A loop tyrosine, flanked by serine and arginine, stood out in the site on the target, Exodeoxyribonuclease III. The starting design, a helical minibinder of 72 residues, laid its first helix across this ring. All structures and outcomes here were computed predictions, not laboratory measurements.

Target sequence: MRLRIATWNVNSVRLRAEQAARFVDEQAPDVLCMQEIKCQEGEFPREAFEAMGLPHLKIAGQKGWHGVAIASRLPIEDVPTLMNCREGHARCVAVKVAGVEIQNFYIPAGGDLPDRVANPKFDHKLDFYETLTAALKQRDPKAPLIVTGDLNIAPGENDVWSHRQMLKVVSHTPPELEAFEALIKSMDLLDLPRLATPEPEKLFSWWSYRAADFRKSNRGLRLDHILASPGLRDAAILDGKVSSRVHDDVREWERPSDHAPVTADLKV

Starting design: QLTLEEDDDNDERYEEAFEAYMEYLSEQAEASEDPDEGMIAEIEFGNRYGSDPTPEERKESKRRIREYLAQQ

Computed backbone of the complex, before any changes:
Amino acid sequence: MRLRIATWNVNSVRLRAEQAARFVDEQAPDVLCMQEIKCQEGEFPREAFEAMGLPHLKIAGQKGWHGVAIASRLPIEDVPTLMNCREGHARCVAVKVAGVEIQNFYIPAGGDLPDRVANPKFDHKLDFYETLTAALKQRDPKAPLIVTGDLNIAPGENDVWSHRQMLKVVSHTPPELEAFEALIKSMDLLDLPRLATPEPEKLFSWWSYRAADFRKSNRGLRLDHILASPGLRDAAILDGKVSSRVHDDVREWERPSDHAPVTADLKV
Amino acid sequence: QLTLEEDDDNDERYEEAFEAYMEYLSEQAEASEDPDEGMIAEIEFGNRYGSDPTPEERKESKRRIREYLAQQ
């Protein structure tokens, strides 16, 4: 069967519940991984997700900030997260769906200064990557595993609007590019959206809040990723093609998230 | 029409106000004499105040947003 997995930093699930319903209606994801839900578990709009046909929920909420959730059309099995956030933030949630382990992360944004000594937020981001990479090195690369979410690094030259200018800016700095590369190499993860849209094509999942002008200036970043274990290669690559895209039309909607949803299809 | 009170920490009002201010900053960045520097500054603002702010950063974020809203 086809399993369509979506990741979306919703920038408040209560503000975006109707837009999530519209996205689900138009694109029919089987699993929606969400970040920045910005609510406690008891405040999550469960009835809205049941009504849109994604009644199986795993939620890691907290007061005010962060928060992650997975909503599924199919039954979920509870599995441990690969790691926990060192600051105790709700940034990690995981399930198994149709035999596929899905690990959903909201990785720390890293603050505004790319210096681990002077900026504890940047140190937190890089520590998160180091911890996740170490956890992945202990896993069987043949096991069907998806690592997905807002990973807050744009790793390639064509994942940012200006490679030269962004090298000094958090999300695209050399230490971050090294951390993302180490994550990929931990088990030879497949970057599904980028396989479907190879370089040198620009590919972005985030634009600063400018719904009317984001297409004209196109000053985006690719911060949202769907990474597959080698065990999912035959499920993800069919006749030499990967079915994956960024749904940048969602960014045109009224009061959208600053992130667009990203999907990838698996044949499981 | 949109307002922000001092104690609106977990309120949808705060999130809507922050989004409105980020749209404003993005518009100013594009209109500037150096739009690339303006966009970088906008991203740095979002990175500092938009996710996991310290209590002092959150207080400053609210102050800036309230000043913006008072001019609307």
């Amino acid at each position: 069967m086809r399993l369509r997995i979506a990741t979306w930093n919703v920038n408040s699930v209560r503000l975006r519940a109707e837009q999530a319903a519209r996205f689900v209606d138009e694109q029919a994801p089987d699993v929606l991984c969400m970040q920045e839900i910005k609510c406690q578990e008891g405040e999550f709009p469960r009835e809205a997700f049941e009504a849109m046909g994604l009644p199986h929920l795993k939620i890691a909420g907290q007061k005010g900030w962060h928060g992650v959730a997975i909503a599924s059309r199919l039954p979920i099995e509870d599995v441990p997260t690969l790691m926990n956030c060192r600051e105790g933030h709700a940034r990690c949630v995981a399930v198994k769906v149709a035999g596929v382990e899905i690990q959903n992360f909201y990785i720390p944004a890293g603050g505004d200064l790319p210096d681990r000594v002077a900026n504890p937020k940047f140190d937190h981001k890089l520590d998160f990557y180091e911890t996740l990479t170490a956890a992945l090195k202990q896993r069987d690369p043949k096991a069907p595993l998806i690592v997905t979410g807002d990973l807050n690094i744009a790793p390639g030259e064509n994942d940012v609007w200006s490679h030269r200018q962004m090298l000094k800016v958090v999300s695209h700095t050399p230490p971050e590019l090294e951390a993302f590369e180490a994550l990929i190499k931990s088990m030879d993860l497949l970057d599904l959206p980028r396989l479907a849209t190879p370089e040198p094509e620009k590919l972005f999942s985030w634009w600063s809040y400018r719904a009317a002008d984001f297409r004209k200036s196109n000053r985006g970043l690719r911060l949202d990723h769907i990474l597959a274990s080698p065990g999912l290669r035959d499920a993800a690559i069919l006749d030499g093609k990967v079915s994956s895209r960024v749904h940048d039309d969602v960014r045109e909607w009224e009061r959208p998230s600053d992130h667009a949803p990203v999907t990838a299809d698996l044949k499981v | 029409q949109l307002t922000l009170e001092e104690d609106d920490d977990n309120d949808e009002r705060y999130e809507e106000a922050f989004e409105a201010y980020m749209e404003y900053l993005s518009e100013q960045a594009e209109a500037s004499e150096d739009p690339d520097e303006g966009m970088i500054a906008e991203i740095e603002f979002g990175n500092r105040y938009g996710s996991d702010p310290t209590p002092e950063e959150r207080k400053e974020s609210k102050r800036r947003i309230r000043e913006y809203l008072a001019q609307q």

Each design carried one binder edit and was compared with the parent, the best design up to that point.

## Design 1: position 19

With glutamate 19 to aspartate in helix 1, predicted association seemed to hold. The shorter acid kept the salt bridge to target Arg16, still packed against and hydrogen-bonded to the loop tyrosine, Tyr209, and added a hydrogen bond to target Asn11. Some contacts elsewhere lapsed, and glutamate was retained.

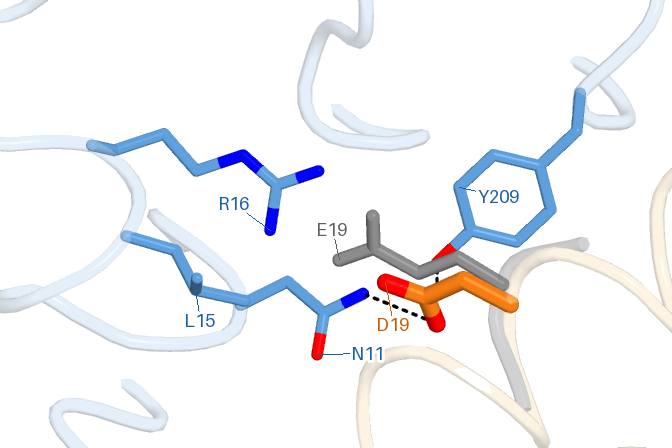
Glutamate 19 (gray) to aspartate (orange), with target Asn11, Leu15, Arg16 and Tyr209 (blue). These views use one predicted model apiece and draw its polar contacts as dashes; only those that persist from model to model count as bonds in the text.

## Design 2: position 15

In our computational screen, glutamate 15 to glutamine in helix 1 was predicted to strengthen binding. The amide gave up a salt bridge to target Lys38 but still rested against it, reached Trp65 and hydrogen-bonded to the Gly64 backbone. Its ability to donate hydrogen bonds may explain the gain. This design became the parent.

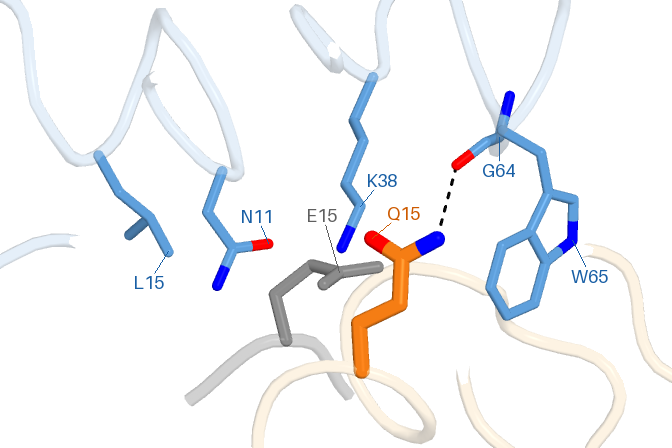
Glutamate 15 to glutamine, with target Lys38, Gly64 and Trp65.

## Design 3: position 15

For glutamine 15 to isoleucine, the predicted outcome was a large loss of affinity. Isoleucine touched target Gly64 and Trp65 but lost the hydrogen bond and the Lys38 contact, and the binder shifted. Nonpolar packing alone appeared insufficient here.

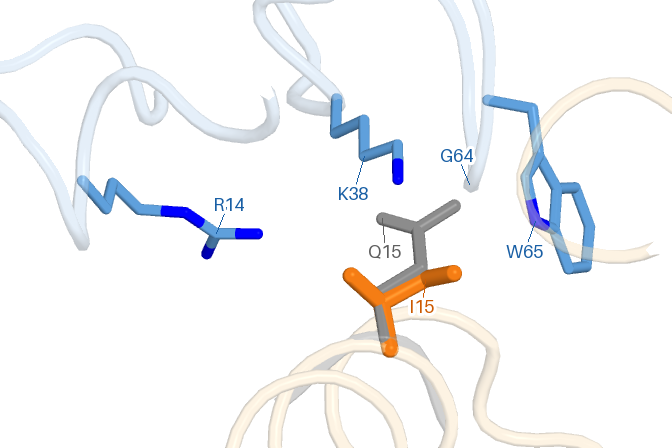
Glutamine 15 to isoleucine near target Lys38, Gly64 and Trp65, with the parent overlaid on the new pose.

## Design 4: position 42

Relative to the parent, glutamate 42 to arginine in helix 2 sharply lowered modelled affinity. Glutamate had only grazed target Ser208 and Tyr209, whereas arginine leaned on Gln165. The binder moved, and its Glu19, Met22 and Glu23 all lost their packing against Tyr209. The long cation may have been hard to accommodate beside this arginine-bearing loop.

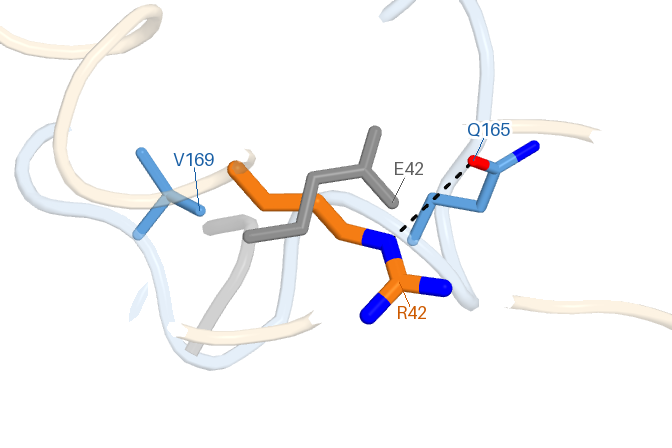
Glutamate 42 to arginine near target Gln165 and Val169, with the parent overlaid on the new pose.

## Design 5: position 19

With glutamate 19 to phenylalanine, predicted association seemed to deteriorate greatly. The ring lay against target Tyr209 and Arg255 but could not reproduce the acid's salt bridges to Arg16 and Arg255. Binder Glu12 also lost its bridge to target Arg14. New contacts elsewhere apparently did not compensate, suggesting that this basic patch favored an acid.

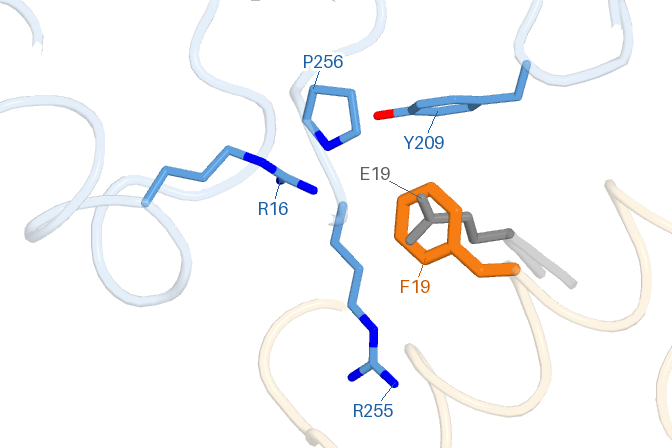
Glutamate 19 to phenylalanine near target Arg16, Tyr209 and Arg255, with the parent overlaid on the new pose.

## Design 6: position 15

Glutamine 15 to arginine was predicted to weaken binding severely. Arginine preserved the hydrogen bond to the target's Gly64 backbone but left Trp65 and brought positive charge near Arg14 and Lys38. Repulsion probably outweighed that bond, and glutamine stayed.

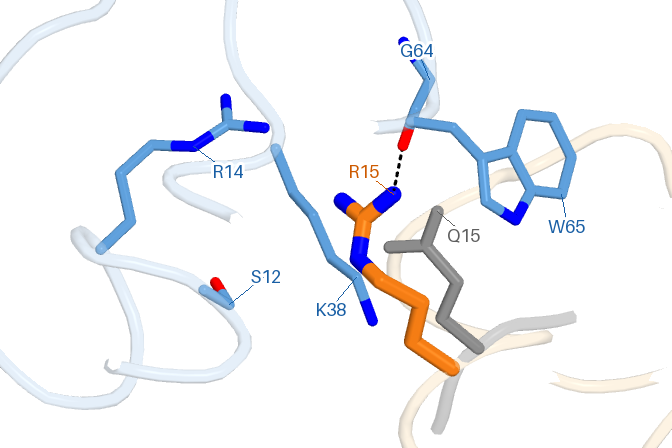
Glutamine 15 to arginine, with target Arg14, Lys38, Gly64 and Trp65.

## Design 7: position 11

For aspartate 11 to glutamate in helix 1, the computed outcome was a large loss of affinity. Aspartate had nestled against target Gly64 and Trp65, hydrogen-bonding to the latter. The variant could not be placed reliably, so its contacts were unknown. The longer side chain may have fitted poorly against this loop.

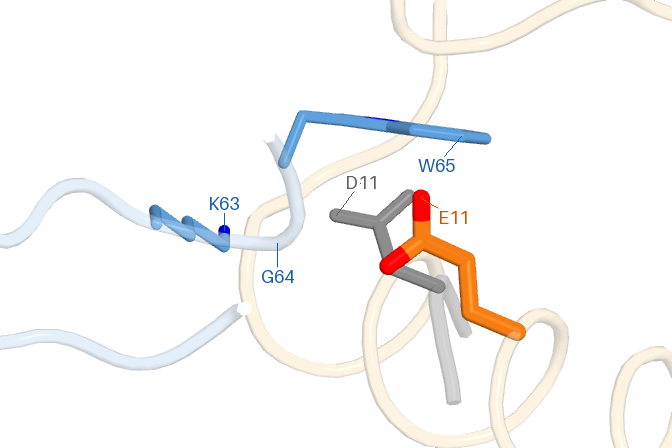
Aspartate 11 to glutamate near target Lys63, Gly64 and Trp65, with the variant overlaid on the parent's pose.

## Design 8: position 30

Compared with the parent, glutamate 30 to tryptophan in helix 1 neither raised nor lowered expected affinity. Glutamate had scarcely reached target Ser217, while the indole spread over Arg210, Lys216 and Ser217. Losses elsewhere, including the bridge from binder Glu19 to target Arg255, may have offset the added surface. The edit was not kept.

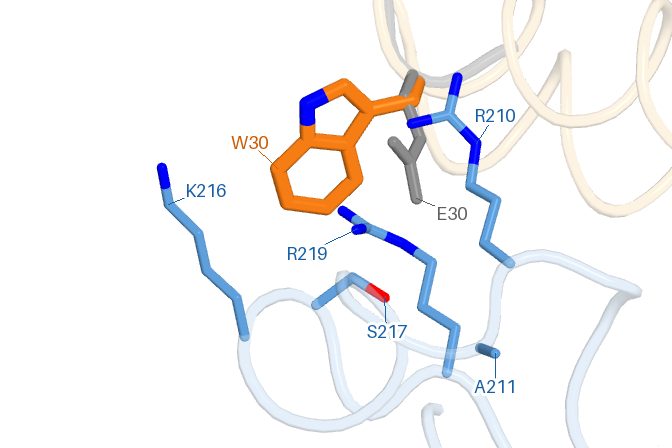
Glutamate 30 to tryptophan, with target Arg210, Lys216 and Ser217.

## Design 9: position 47

With asparagine 47 to aspartate in helix 2, modelled association seemed to deteriorate. Both side chains rested on target Gly111, but aspartate also met Asp112, a plausible source of charge repulsion. Although some contacts formed elsewhere, binder Ile43 lost its packing against target Trp161 and Met166. The neutral amide was retained.

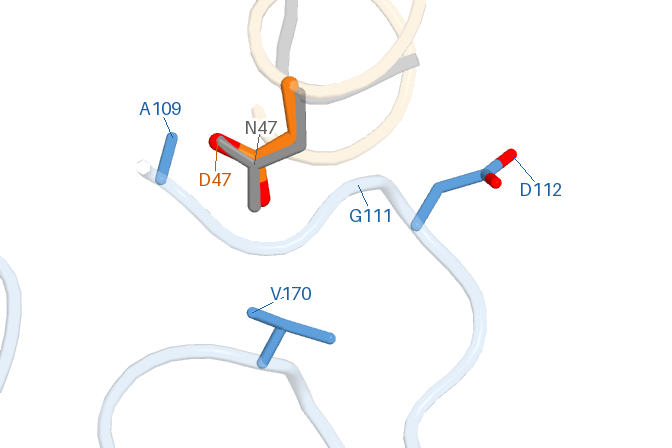
Asparagine 47 to aspartate, with target Gly111 and Asp112.

## Design 10: position 36

In the screen, aspartate 36 to tryptophan in helix 2 was predicted to weaken binding greatly. Aspartate had formed a hydrogen bond with target Gln165 and a salt bridge with Arg219. Tryptophan lost both and instead lay against Trp161, Ser162 and Gln165. Bulk was apparently a poor substitute for those polar links.

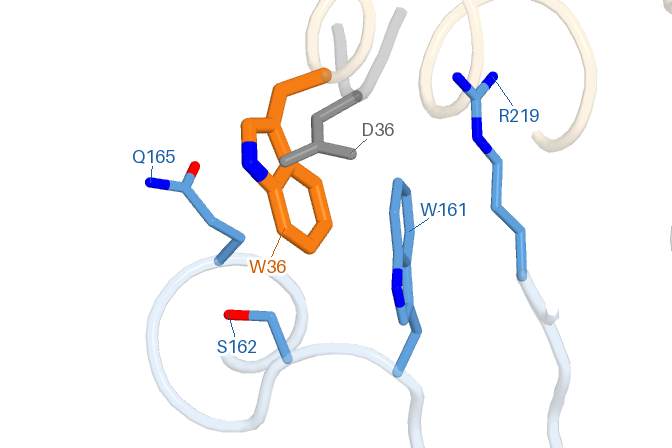
Aspartate 36 to tryptophan, with target Trp161, Ser162, Gln165 and Arg219.

## Design 11: position 43

For isoleucine 43 to methionine in helix 2, the prediction was a steep loss of affinity. Isoleucine had occupied a hydrophobic patch formed by target Trp161, Met166 and Trp206. No dependable arrangement emerged for the variant, leaving the cause uncertain. The patch may prefer a compact, branched side chain to a long, flexible one.

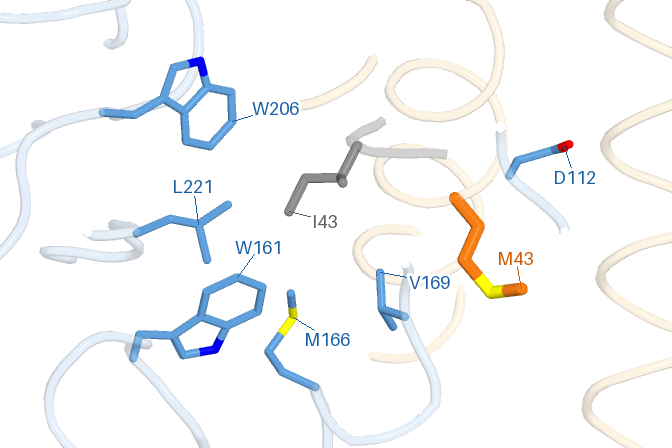
Isoleucine 43 to methionine near target Trp161, Met166 and Trp206, with the variant overlaid on the parent's pose.

## Design 12: position 52

Against the parent, aspartate 52 to glutamate in the loop after helix 2 left computed affinity about level. The longer acid traded contact with target His66 for His89, adding a salt bridge to Arg91 and a hydrogen bond to His124. Its backbone still bonded to target Lys121. Losses along helix 1 may have balanced the additions, and aspartate stayed.

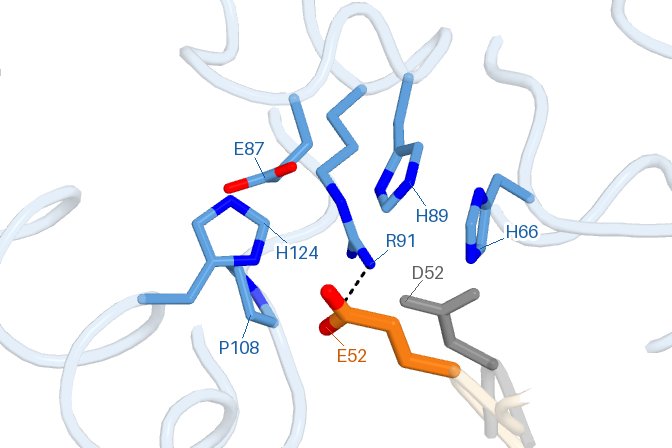
Aspartate 52 to glutamate, with target His66, His89, Arg91 and His124.

## Design 13: position 48

With arginine 48 to asparagine in helix 2, predicted association seemed to hold. Asparagine forfeited the salt bridge to target Asp112 but still touched it and kept the backbone hydrogen bond to Lys121. The bridge was perhaps dispensable, or was offset by a new one between binder Asp52 and target Arg91. The parent was unchanged.

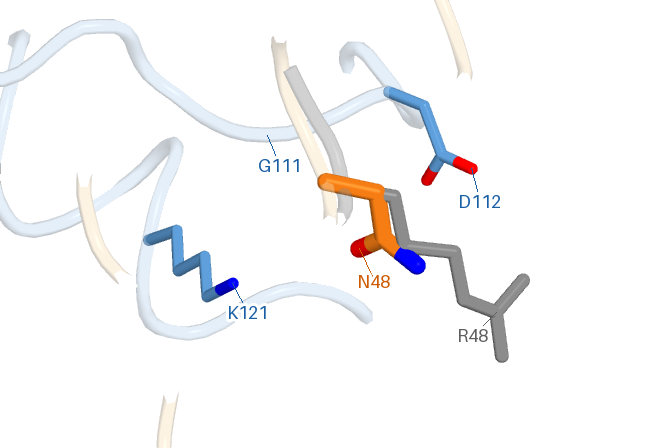
Arginine 48 to asparagine, with target Gly111, Asp112 and Lys121.

## Design 14: position 42

Glutamate 42 to valine was predicted to strengthen binding. Like glutamate, valine merely brushed target Ser208, so direct contacts did not explain the result. Elsewhere, binder Asp11 and Glu37 gained salt bridges to target Arg14 and Lys168, respectively, while other contacts lapsed. A small, neutral side chain may have let the helices settle more favorably. This design became the parent.

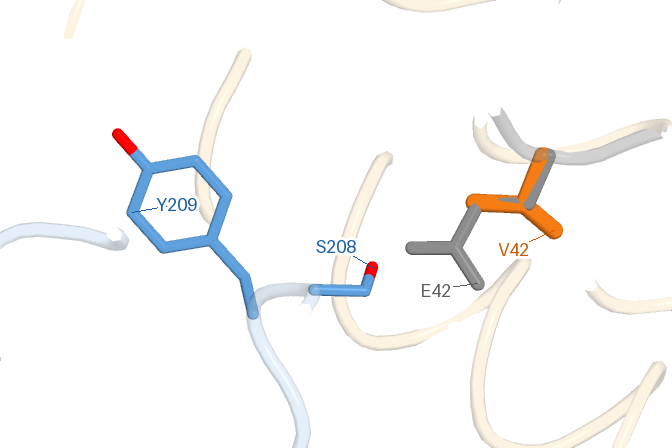
Glutamate 42 to valine, with target Ser208 and Tyr209.

## Design 15: position 27

For glutamate 27 to methionine in helix 1, the predicted outcome was essentially no change in affinity. Glutamate had only skimmed target Ala211, and methionine found no consistent partner. The position appeared peripheral, and the edit was not carried forward.

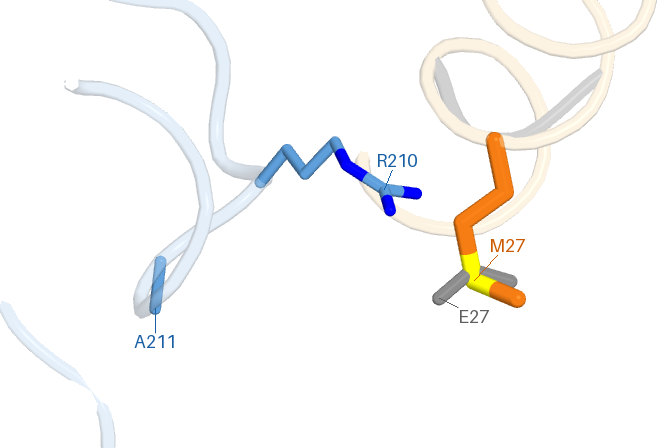
Glutamate 27 to methionine, with target Arg210 and Ala211.

## Design 16: position 30

Relative to the parent, glutamate 30 to glycine neither raised nor lowered modelled affinity. In this parent, glutamate lay against target Arg210, hydrogen-bonded to Ser217 and paired with Arg219. Glycine kept none of these contacts, which suggested that they contributed little overall. Glutamate remained.

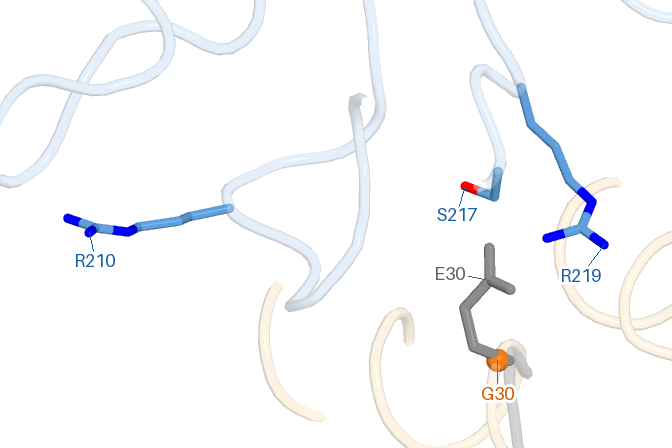
Glutamate 30 to glycine, with target Arg210, Ser217 and Arg219.

## Design 17: position 26

With serine 26 to alanine in helix 1, computed association seemed to hold. Alanine lost the hydrogen bond to target Ser208 but stayed against Arg210, so the hydroxyl appeared unnecessary. The parent was retained.

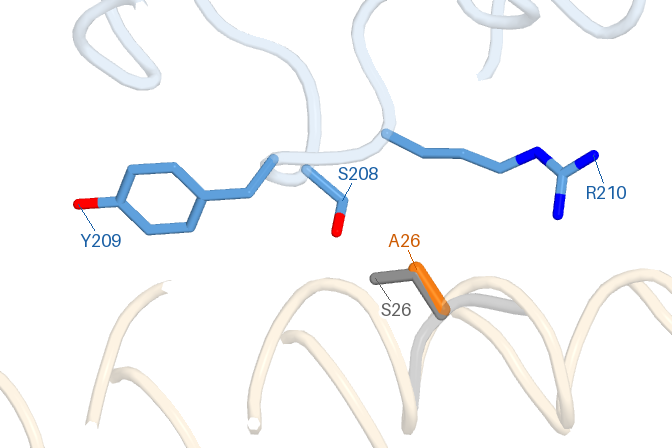
Serine 26 to alanine, with target Ser208, Tyr209 and Arg210.

## The final design and the target's preferences

Design 14 was the best overall, carrying glutamate 15 to glutamine and glutamate 42 to valine. It was predicted to bind far better than the starting design, and its interface was modelled with confidence.

Final design: QLTLEEDDDNDERYQEAFEAYMEYLSEQAEASEDPDEGMIAVIEFGNRYGSDPTPEERKESKRRIREYLAQQ

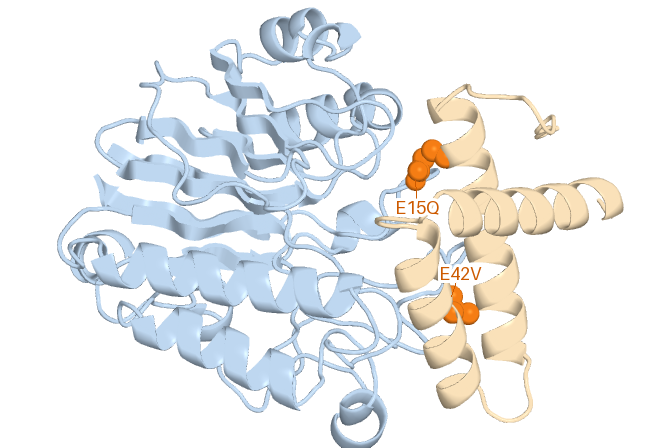
The final complex, with the target in pale blue, the binder in pale orange and the side chains that differ from the start as orange spheres.

The predictions favored a binder that engaged this target mainly through two helices. On helix 1, Glu19, Met22 and Glu23 covered target Tyr209, and position 19 needed an acid, of either length, facing target Arg16. Position 15 did best with a neutral amide, which in the final model hydrogen-bonded to target Asn11 and Lys38, and position 11 with the short aspartate. On helix 2, the preferred residues were Asp36 for target Gln165 and Arg219, branched Ile43 against target Trp161 and Trp206, neutral Asn47 beside target Gly111, and a small, uncharged Val42.

Binder positions 26, 27, 30, 48 and 52 tolerated the edits tried, without predicted benefit. The models argued against arginine at 15 or 42, an acid at 47, hydrophobic replacements for the polar residues at 15, 19 and 36, and longer side chains at 11 and 43.